Antibody design against a Sphingomonadales glutaredoxin family protein

The target is a glutaredoxin family protein from Sphingomonadales.

Target sequence: MMPATTPEILIYSTATCPDCRALKAWLTSRGLAWTEKDMSDPAIMAEAKMRTGVRVAPITLVGDQIFHGTFASQKPRLVEALGLADAV

Starting antibody Fv, numbered sequentially along each chain: VH: EVQLVESGGDLVKPGGSLKLSCAASGFTFKDYLMSWVRQTPDKRLEWVATILNILSYTYYPDTVKGRFTISRDNAKNTLYLQMSSLKSEDTAMYYCTRDPLYPSDSDEDRPYWGQGTSVTVSS VL: NIMMTQSPSSLAVSAGEKVTMNCKSSQSLYNEVLKKDLLAWYQQKPGQSPKLLIYWDLKRASGVPDRFTGSGSGTDFTLTISSVQTEDLAVYYCHQDDDTPRSTFGGGTKLEIK

A model of the two together, with the target as the first chain:
Amino acid sequence: MMPATTPEILIYSTATCPDCRALKAWLTSRGLAWTEKDMSDPAIMAEAKMRTGVRVAPITLVGDQIFHGTFASQKPRLVEALGLADAV
Amino acid sequence: EVQLVESGGDLVKPGGSLKLSCAASGFTFKDYLMSWVRQTPDKRLEWVATILNILSYTYYPDTVKGRFTISRDNAKNTLYLQMSSLKSEDTAMYYCTRDPLYPSDSDEDRPYWGQGTSVTVSS
Amino acid sequence: NIMMTQSPSSLAVSAGEKVTMNCKSSQSLYNEVLKKDLLAWYQQKPGQSPKLLIYWDLKRASGVPDRFTGSGSGTDFTLTISSVQTEDLAVYYCHQDDDTPRSTFGGGTKLEIK
Repeated sequence: MMPATTPEILIYSTATCPDCRALKAWLTSRGLAWTEKDMSDPAIMAEAKMRTGVRVAPITLVGDQIFHGTFASQKPRLVEALGLADAV
Repeated sequence: EVQLVESGGDLVKPGGSLKLSCAASGFTFKDYLMSWVRQTPDKRLEWVATILNILSYTYYPDTVKGRFTISRDNAKNTLYLQMSSLKSEDTAMYYCTRDPLYPSDSDEDRPYWGQGTSVTVSS
Repeated sequence: NIMMTQSPSSLAVSAGEKVTMNCKSSQSLYNEVLKKDLLAWYQQKPGQSPKLLIYWDLKRASGVPDRFTGSGSGTDFTLTISSVQTEDLAVYYCHQDDDTPRSTFGGGTKLEIK
């Protein structure tokens, strides 16, 4: 997934976060790349709060859109935001 | 000195609409997340809305989601709350607040509250 | 959502008496990354907006007398006023924002001075 028009995906995560692992595994299965910032560093946690208003992992940014909560709760909205859902 | 001054509170009927304003001064408004918090007649405090400083992204509790819209005009140092489909349980004093990263007593991190503006929703 | 329960809902004491009030959260407020319990206390005097009293790490805000002390951890927190003064007439609220973007206040404890 290297087209210039692909939205950038940024994930704020922690190493011991099961939802973070599920999210990354799912993105990999869809051929999508991401950048990751580790909130186990207090400075990164402060950055996440300033940028997104949230400090609980996982936090996913797709361009200007912010998704937070469990992977299960994020997935339907991420599918739509990334253009992965079938149009009916 | 940091000041937050709310206005626009009124008596409205159920189902009505109202727009609140909060004039900010004494700090770099565009650098801060801003929120509305309300105090109901039984003195309970309830968070109502937050708006980010950079990405005009907004957050709401389920109790007001879909009915309330927070917005800001950084050029005018003004925060807004547009309320629609008002219910009697929306009766409260509405406070404009500065939402710091880490609450403390420093000017950069100190939470500030306005004096509030009163909204009454009654038949 | 994190529920915050304060007790008692009100109390009345004479000036000079010691007062304690409690705040309990439905889940731990301890943040492993920040190494702090993310709990604050606010004081709201009659006719005024809330004012920060105790912030994270149980520290007193500037200008708050040392008779005010925060204690506790995890889910159970206490505000103590060692010798109540007449100007301490207020409602006291605990507050958390550990589950951002949501923030939650306790129901308040009203302190009256006889």

All structures and binding outcomes here are computed predictions, not measurements.

Problem: What does heavy-chain L52P, in CDR-H2, do to the starting design?

Solution: Predicted binding stays about the same. Proline rests against target T52, as leucine does. Heavy-chain N53 gains a backbone hydrogen bond with target M50, but heavy-chain Y57 loses its bond to the target I66 backbone, so gains and losses may cancel. The starting design remains the reference, the one each new design is built on and compared with.

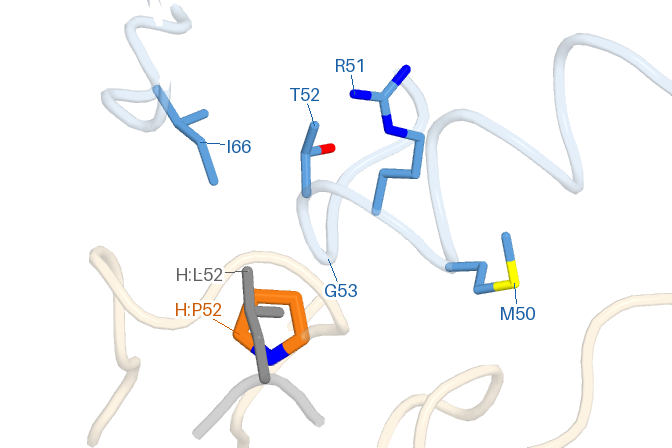
Heavy-chain L52P near target M50, R51 and T52, with the old side chain gray, the new one orange and target residues blue. The close-ups each come from a single predicted structure, whose polar contacts are dashed; the text goes by what most predictions agree on, which may be fewer bonds.

Problem: How does light-chain P101W, in CDR-L3, fare?

Solution: This design is predicted to bind far worse. Proline sits against target H68, whereas the tryptophan version yields no reliable model of the complex. The large ring may not fit, or the loop may need proline's rigidity. Proline stays.

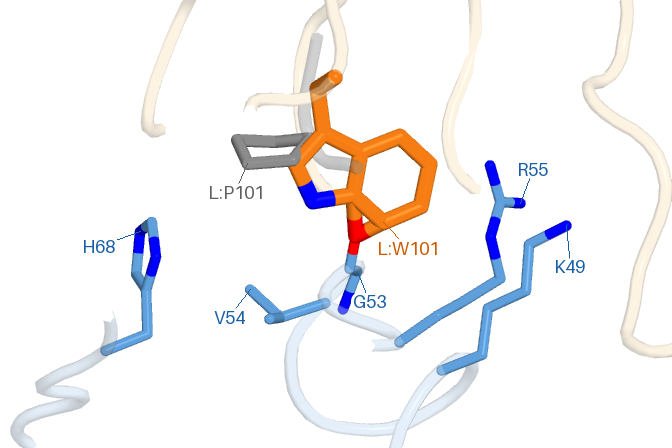
Light-chain P101W with target V54, R55 and H68.

Problem: What happens with heavy-chain N53T, in CDR-H2?

Solution: The antibody is predicted to bind better. Asparagine and threonine both only graze target M50, so the contacts do not explain the gain. Threonine's branched side chain might favor a useful loop shape. This design becomes the reference.

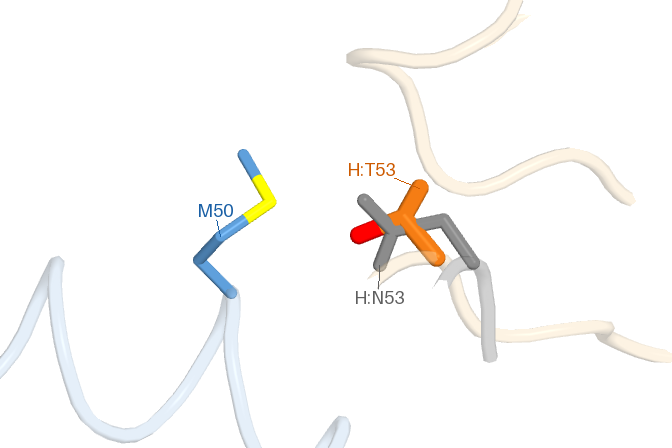
Heavy-chain N53T beside target M50.

Problem: What is the effect of heavy-chain Y57N, further along CDR-H2?

Solution: Predicted binding gets worse. Tyrosine lies across target Q65 and I66, in a strand, and hydrogen-bonds to the I66 backbone. The shorter asparagine touches I66 but loses both Q65 and the bond, which plausibly accounts for the decline. Heavy-chain L55 also comes away from target R51. The reference is unchanged.

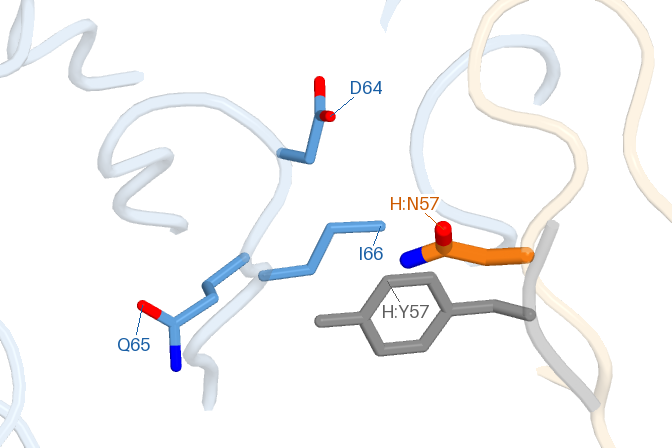
Heavy-chain Y57N with target D64, Q65 and I66.

Problem: How does the antibody respond to heavy-chain P100R, in CDR-H3?

Solution: It is predicted to bind far worse. Proline only brushes target K49, yet with arginine no dependable binding arrangement emerges. Proline may be holding the loop in shape, and a positive charge near K49 could also be unfavorable. The change is dropped.

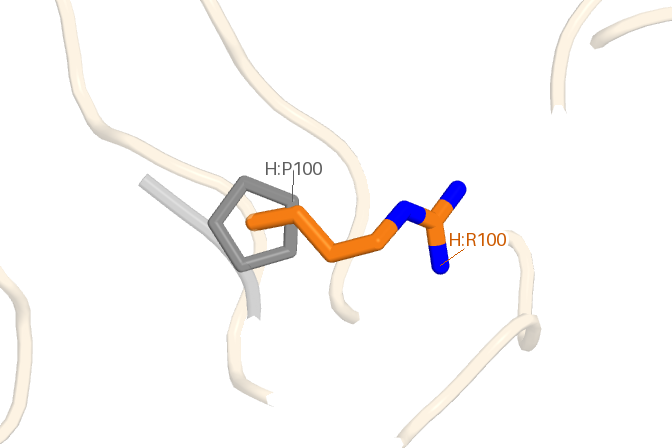
Close-up of heavy-chain P100R, with no target residue near enough to be drawn.

Problem: What does heavy-chain L52P do now that its neighbor is T53?

Solution: This time the design is predicted to bind better. Leucine contacts target T52, while proline reaches R51 as well. Heavy-chain T53 settles against target M50 and forms a backbone-to-backbone hydrogen bond with it, and heavy-chain L33 meets target K49. Heavy-chain L55 gives up its contacts with target R51, D64 and I66.

Proline probably helps seat the loop against the end of the target helix. The same change is neutral beside N53, so its value appears to depend on its neighbor. The reference now carries N53T and L52P.

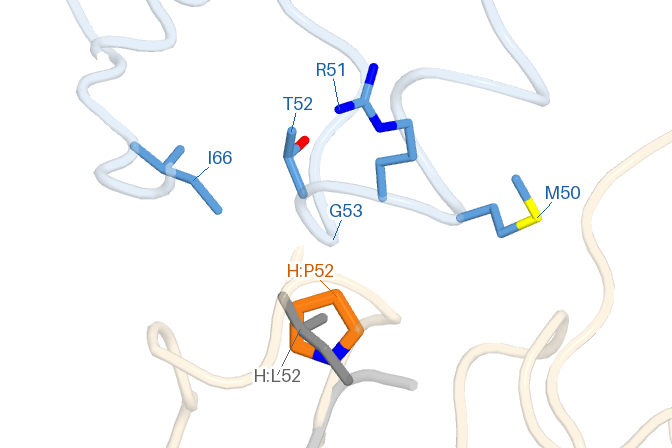
Heavy-chain L52P with target M50, R51 and T52.

Problem: What comes of light-chain T100Q, in CDR-L3?

Solution: The result is predicted to bind worse. Threonine nestles against target K49, V54 and R55 and hydrogen-bonds to the R55 backbone. Glutamine makes only glancing contacts, although light-chain D98 and D99 pick up backbone bonds with R55. A short polar side chain seems to fit this target loop more snugly than a long, flexible one, and threonine is kept.

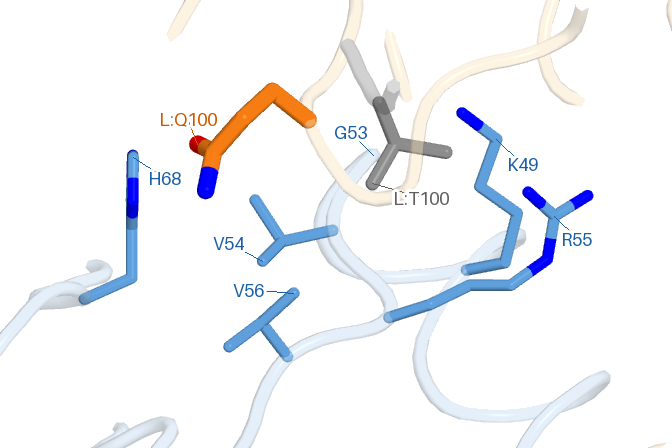
Light-chain T100Q among target K49, G53, V54 and R55.

Problem: What about heavy-chain Y102R, in CDR-H3?

Solution: Predicted binding hardly moves. Tyrosine covers target P42 and A46 on the helix, while arginine retains only A46. Elsewhere, light-chain T100 shifts its hydrogen bond from the backbone of target R55 to that of G53. The aromatic ring appears dispensable, but with no gain the reference stands.

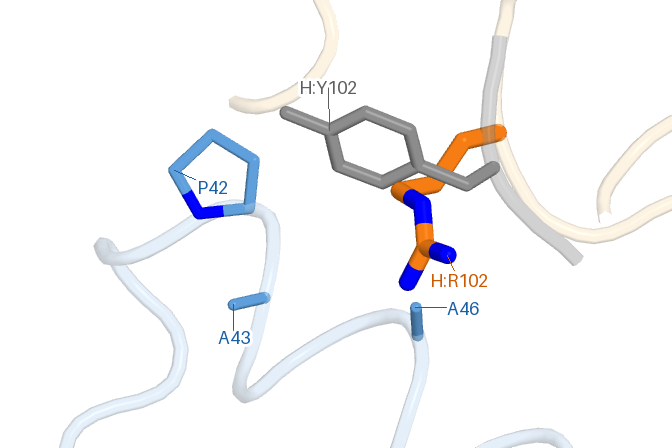
Heavy-chain Y102R with target P42, A43 and A46.

Problem: How does light-chain D97W, in CDR-L3, turn out?

Solution: The design is predicted to bind far worse. Aspartate forms salt bridges with target K49 and R55, plus a backbone hydrogen bond to R55. Neutral, bulky tryptophan merely skims R55, and light-chain T100 loses its K49 contact and R55 bond too. Light-chain D99 forms a new salt bridge with R55, but that apparently cannot replace a small acid serving both positive residues. Aspartate stays.

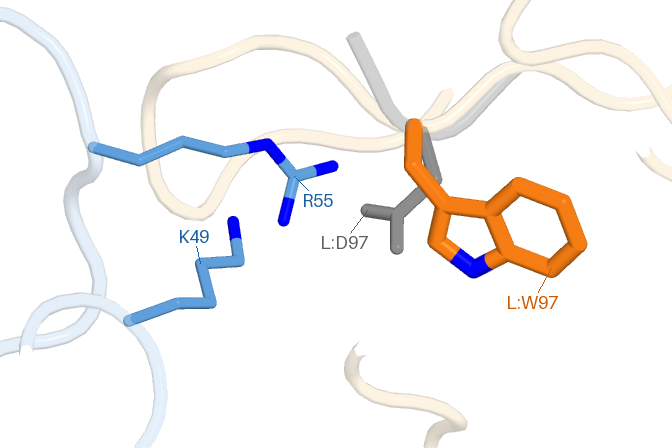
Light-chain D97W with target K49 and R55.

Problem: What happens when heavy-chain Y57N is combined with light-chain L34F, in CDR-L1?

Solution: Together they are predicted to bind better. Light-chain L34 contacts target P42 and M45, and phenylalanine keeps these while extending to R55, where an aromatic ring can interact favorably with arginine. In the current reference, heavy-chain Y57 only rests on target I66. Asparagine preserves that contact and adds a hydrogen bond to the I66 backbone.

Y57N alone lowers predicted binding in the earlier design, but there it removes a hydrogen bond and here it supplies one. Neither change is tested alone in this background, so the credit cannot be divided. Both enter the reference.

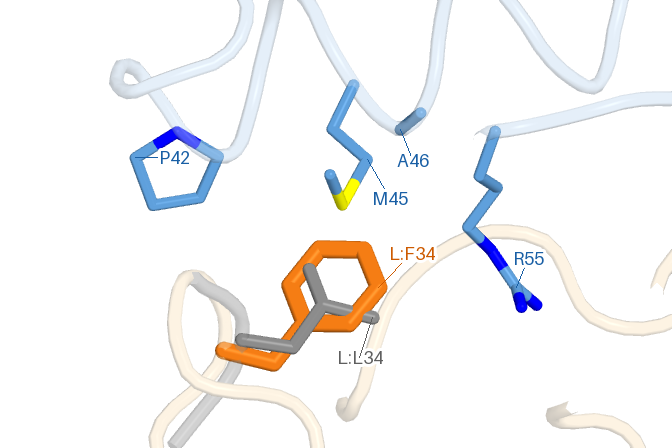
Light-chain L34F with target P42, M45 and R55.

Problem: What does heavy-chain L33F, in CDR-H1, do?

Solution: Binding is predicted to be worse. Leucine lies against target K49 and M50, and phenylalanine adds G53. However, light-chain T100 trades its bond to the target R55 backbone for one to G53, and light-chain P101 leaves target V54. The larger ring may crowd the neighboring loop. Leucine is retained.

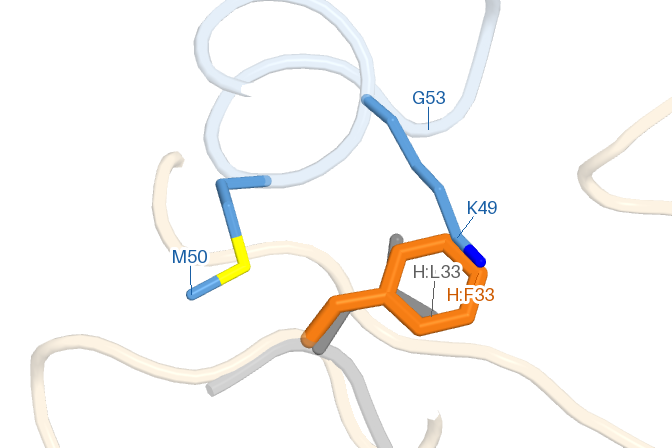
Heavy-chain L33F with target K49, M50 and G53.

Problem: And heavy-chain L33Y?

Solution: It too is predicted to bind worse. Tyrosine reaches the same target residues as phenylalanine, and heavy-chain D99 gains a salt bridge with target K49. Meanwhile, heavy-chain N57 loses its bond to target I66, heavy-chain L101 leaves target K49, and light-chain T100 leaves target V54. Both rings add contact yet disturb their surroundings, suggesting that leucine better fits the available space. The reference holds.

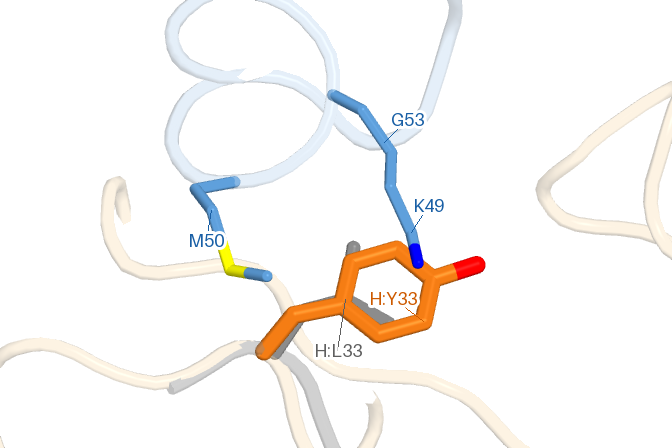
Heavy-chain L33Y with target K49, M50 and G53.

Problem: What follows from heavy-chain P52K?

Solution: The antibody is predicted to bind far worse. Proline sits against target R51 and T52, while lysine gives no trustworthy model of the bound state. A long, charged side chain may be hard to accommodate where nonpolar leucine and proline both fit. The change is not kept.

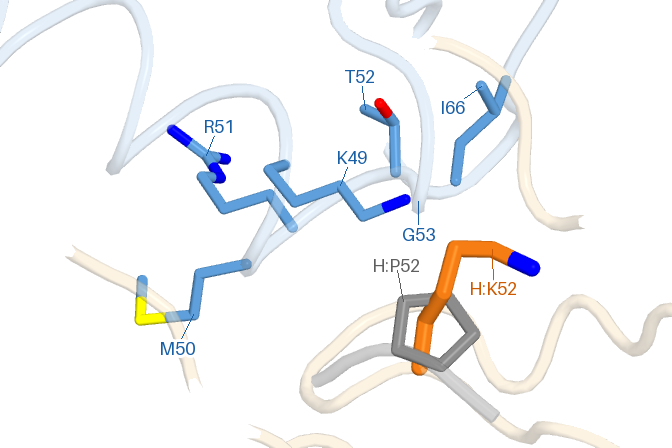
Heavy-chain P52K with target K49, R51 and T52.

Problem: How does heavy-chain Y102E compare with the reference?

Solution: It is predicted to bind about as well. Glutamate exchanges tyrosine's contacts on target P42 and A46 for salt bridges with K49 and R55, and heavy-chain D99 also pairs with target K49. The cost of stripping water from these charges, along with the lost packing, may offset the attraction. With arginine also making little difference, the position looks tolerant. Tyrosine remains.

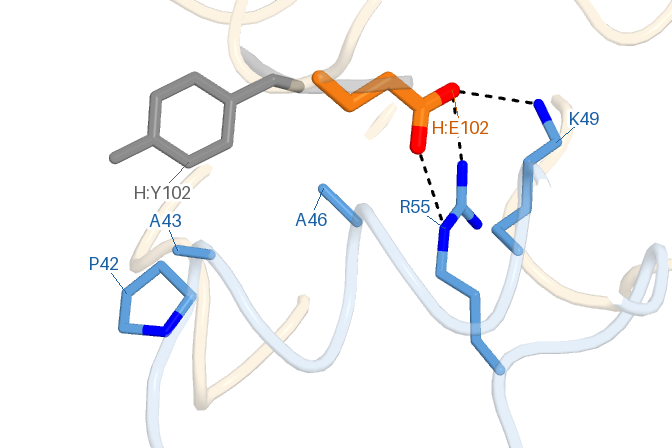
Heavy-chain Y102E with target P42, A46, K49 and R55.

Problem: What is the outcome of heavy-chain P52D?

Solution: Predicted binding is far worse. Proline's contacts with target R51 and T52 give way to a complex that cannot be modelled reliably. Since lysine has the same outcome, the likely difficulty is burying a charge of either sign, perhaps along with losing proline's hold on the loop. Proline stays.

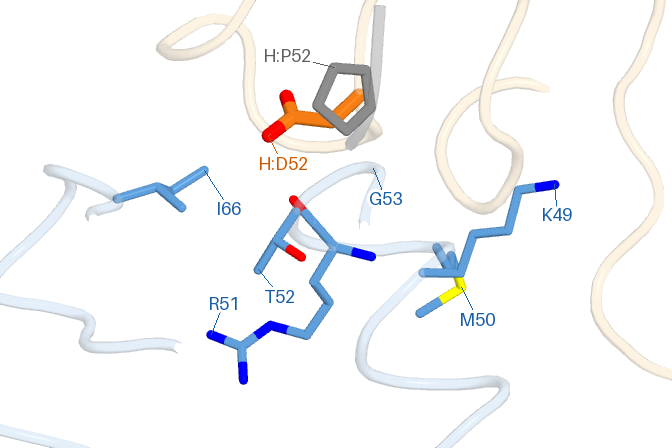
Heavy-chain P52D laid onto the earlier design's pose, with target M50, R51 and T52.

The best design overall carries heavy-chain L52P, N53T and Y57N with light-chain L34F, and is predicted to bind far better than the starting antibody.

Final sequence: VH: EVQLVESGGDLVKPGGSLKLSCAASGFTFKDYLMSWVRQTPDKRLEWVATIPTILSNTYYPDTVKGRFTISRDNAKNTLYLQMSSLKSEDTAMYYCTRDPLYPSDSDEDRPYWGQGTSVTVSS VL: NIMMTQSPSSLAVSAGEKVTMNCKSSQSLYNEVFKKDLLAWYQQKPGQSPKLLIYWDLKRASGVPDRFTGSGSGTDFTLTISSVQTEDLAVYYCHQDDDTPRSTFGGGTKLEIK

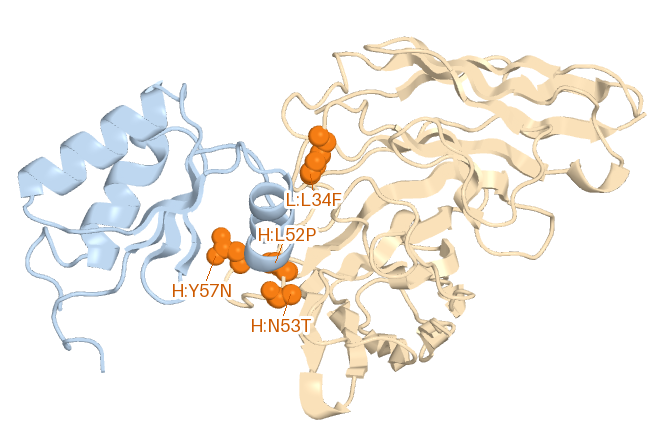
The whole final complex, with the target pale blue, the antibody pale orange and side chains that differ from the start as orange spheres.

For this target, the predictions favor a small acid at light-chain 97 to pair with target K49 and R55, supported by a short, hydrogen-bonding threonine at light-chain 100 and proline at 101. Nonpolar side chains cover the target helix, with light-chain V33 and F34 at P42 and M45, and heavy-chain L33 and L101 at K49 and M50.

In CDR-H2, they favor proline at 52 with threonine at 53, in a loop that makes extensive use of the target backbone. In the final model, heavy-chain T53 bonds to target M50, I54 to R51, S56 to D64, N57 to I66 and Y59 to T52. Asparagine at heavy-chain 57 is supported only in combination with light-chain F34, while heavy-chain 102 accepts an aromatic ring or either charge.

The predictions argue against a charge at heavy-chain 52, an aromatic ring at heavy-chain 33, arginine at heavy-chain 100, glutamine at light-chain 100, and tryptophan at light-chain 97 or 101.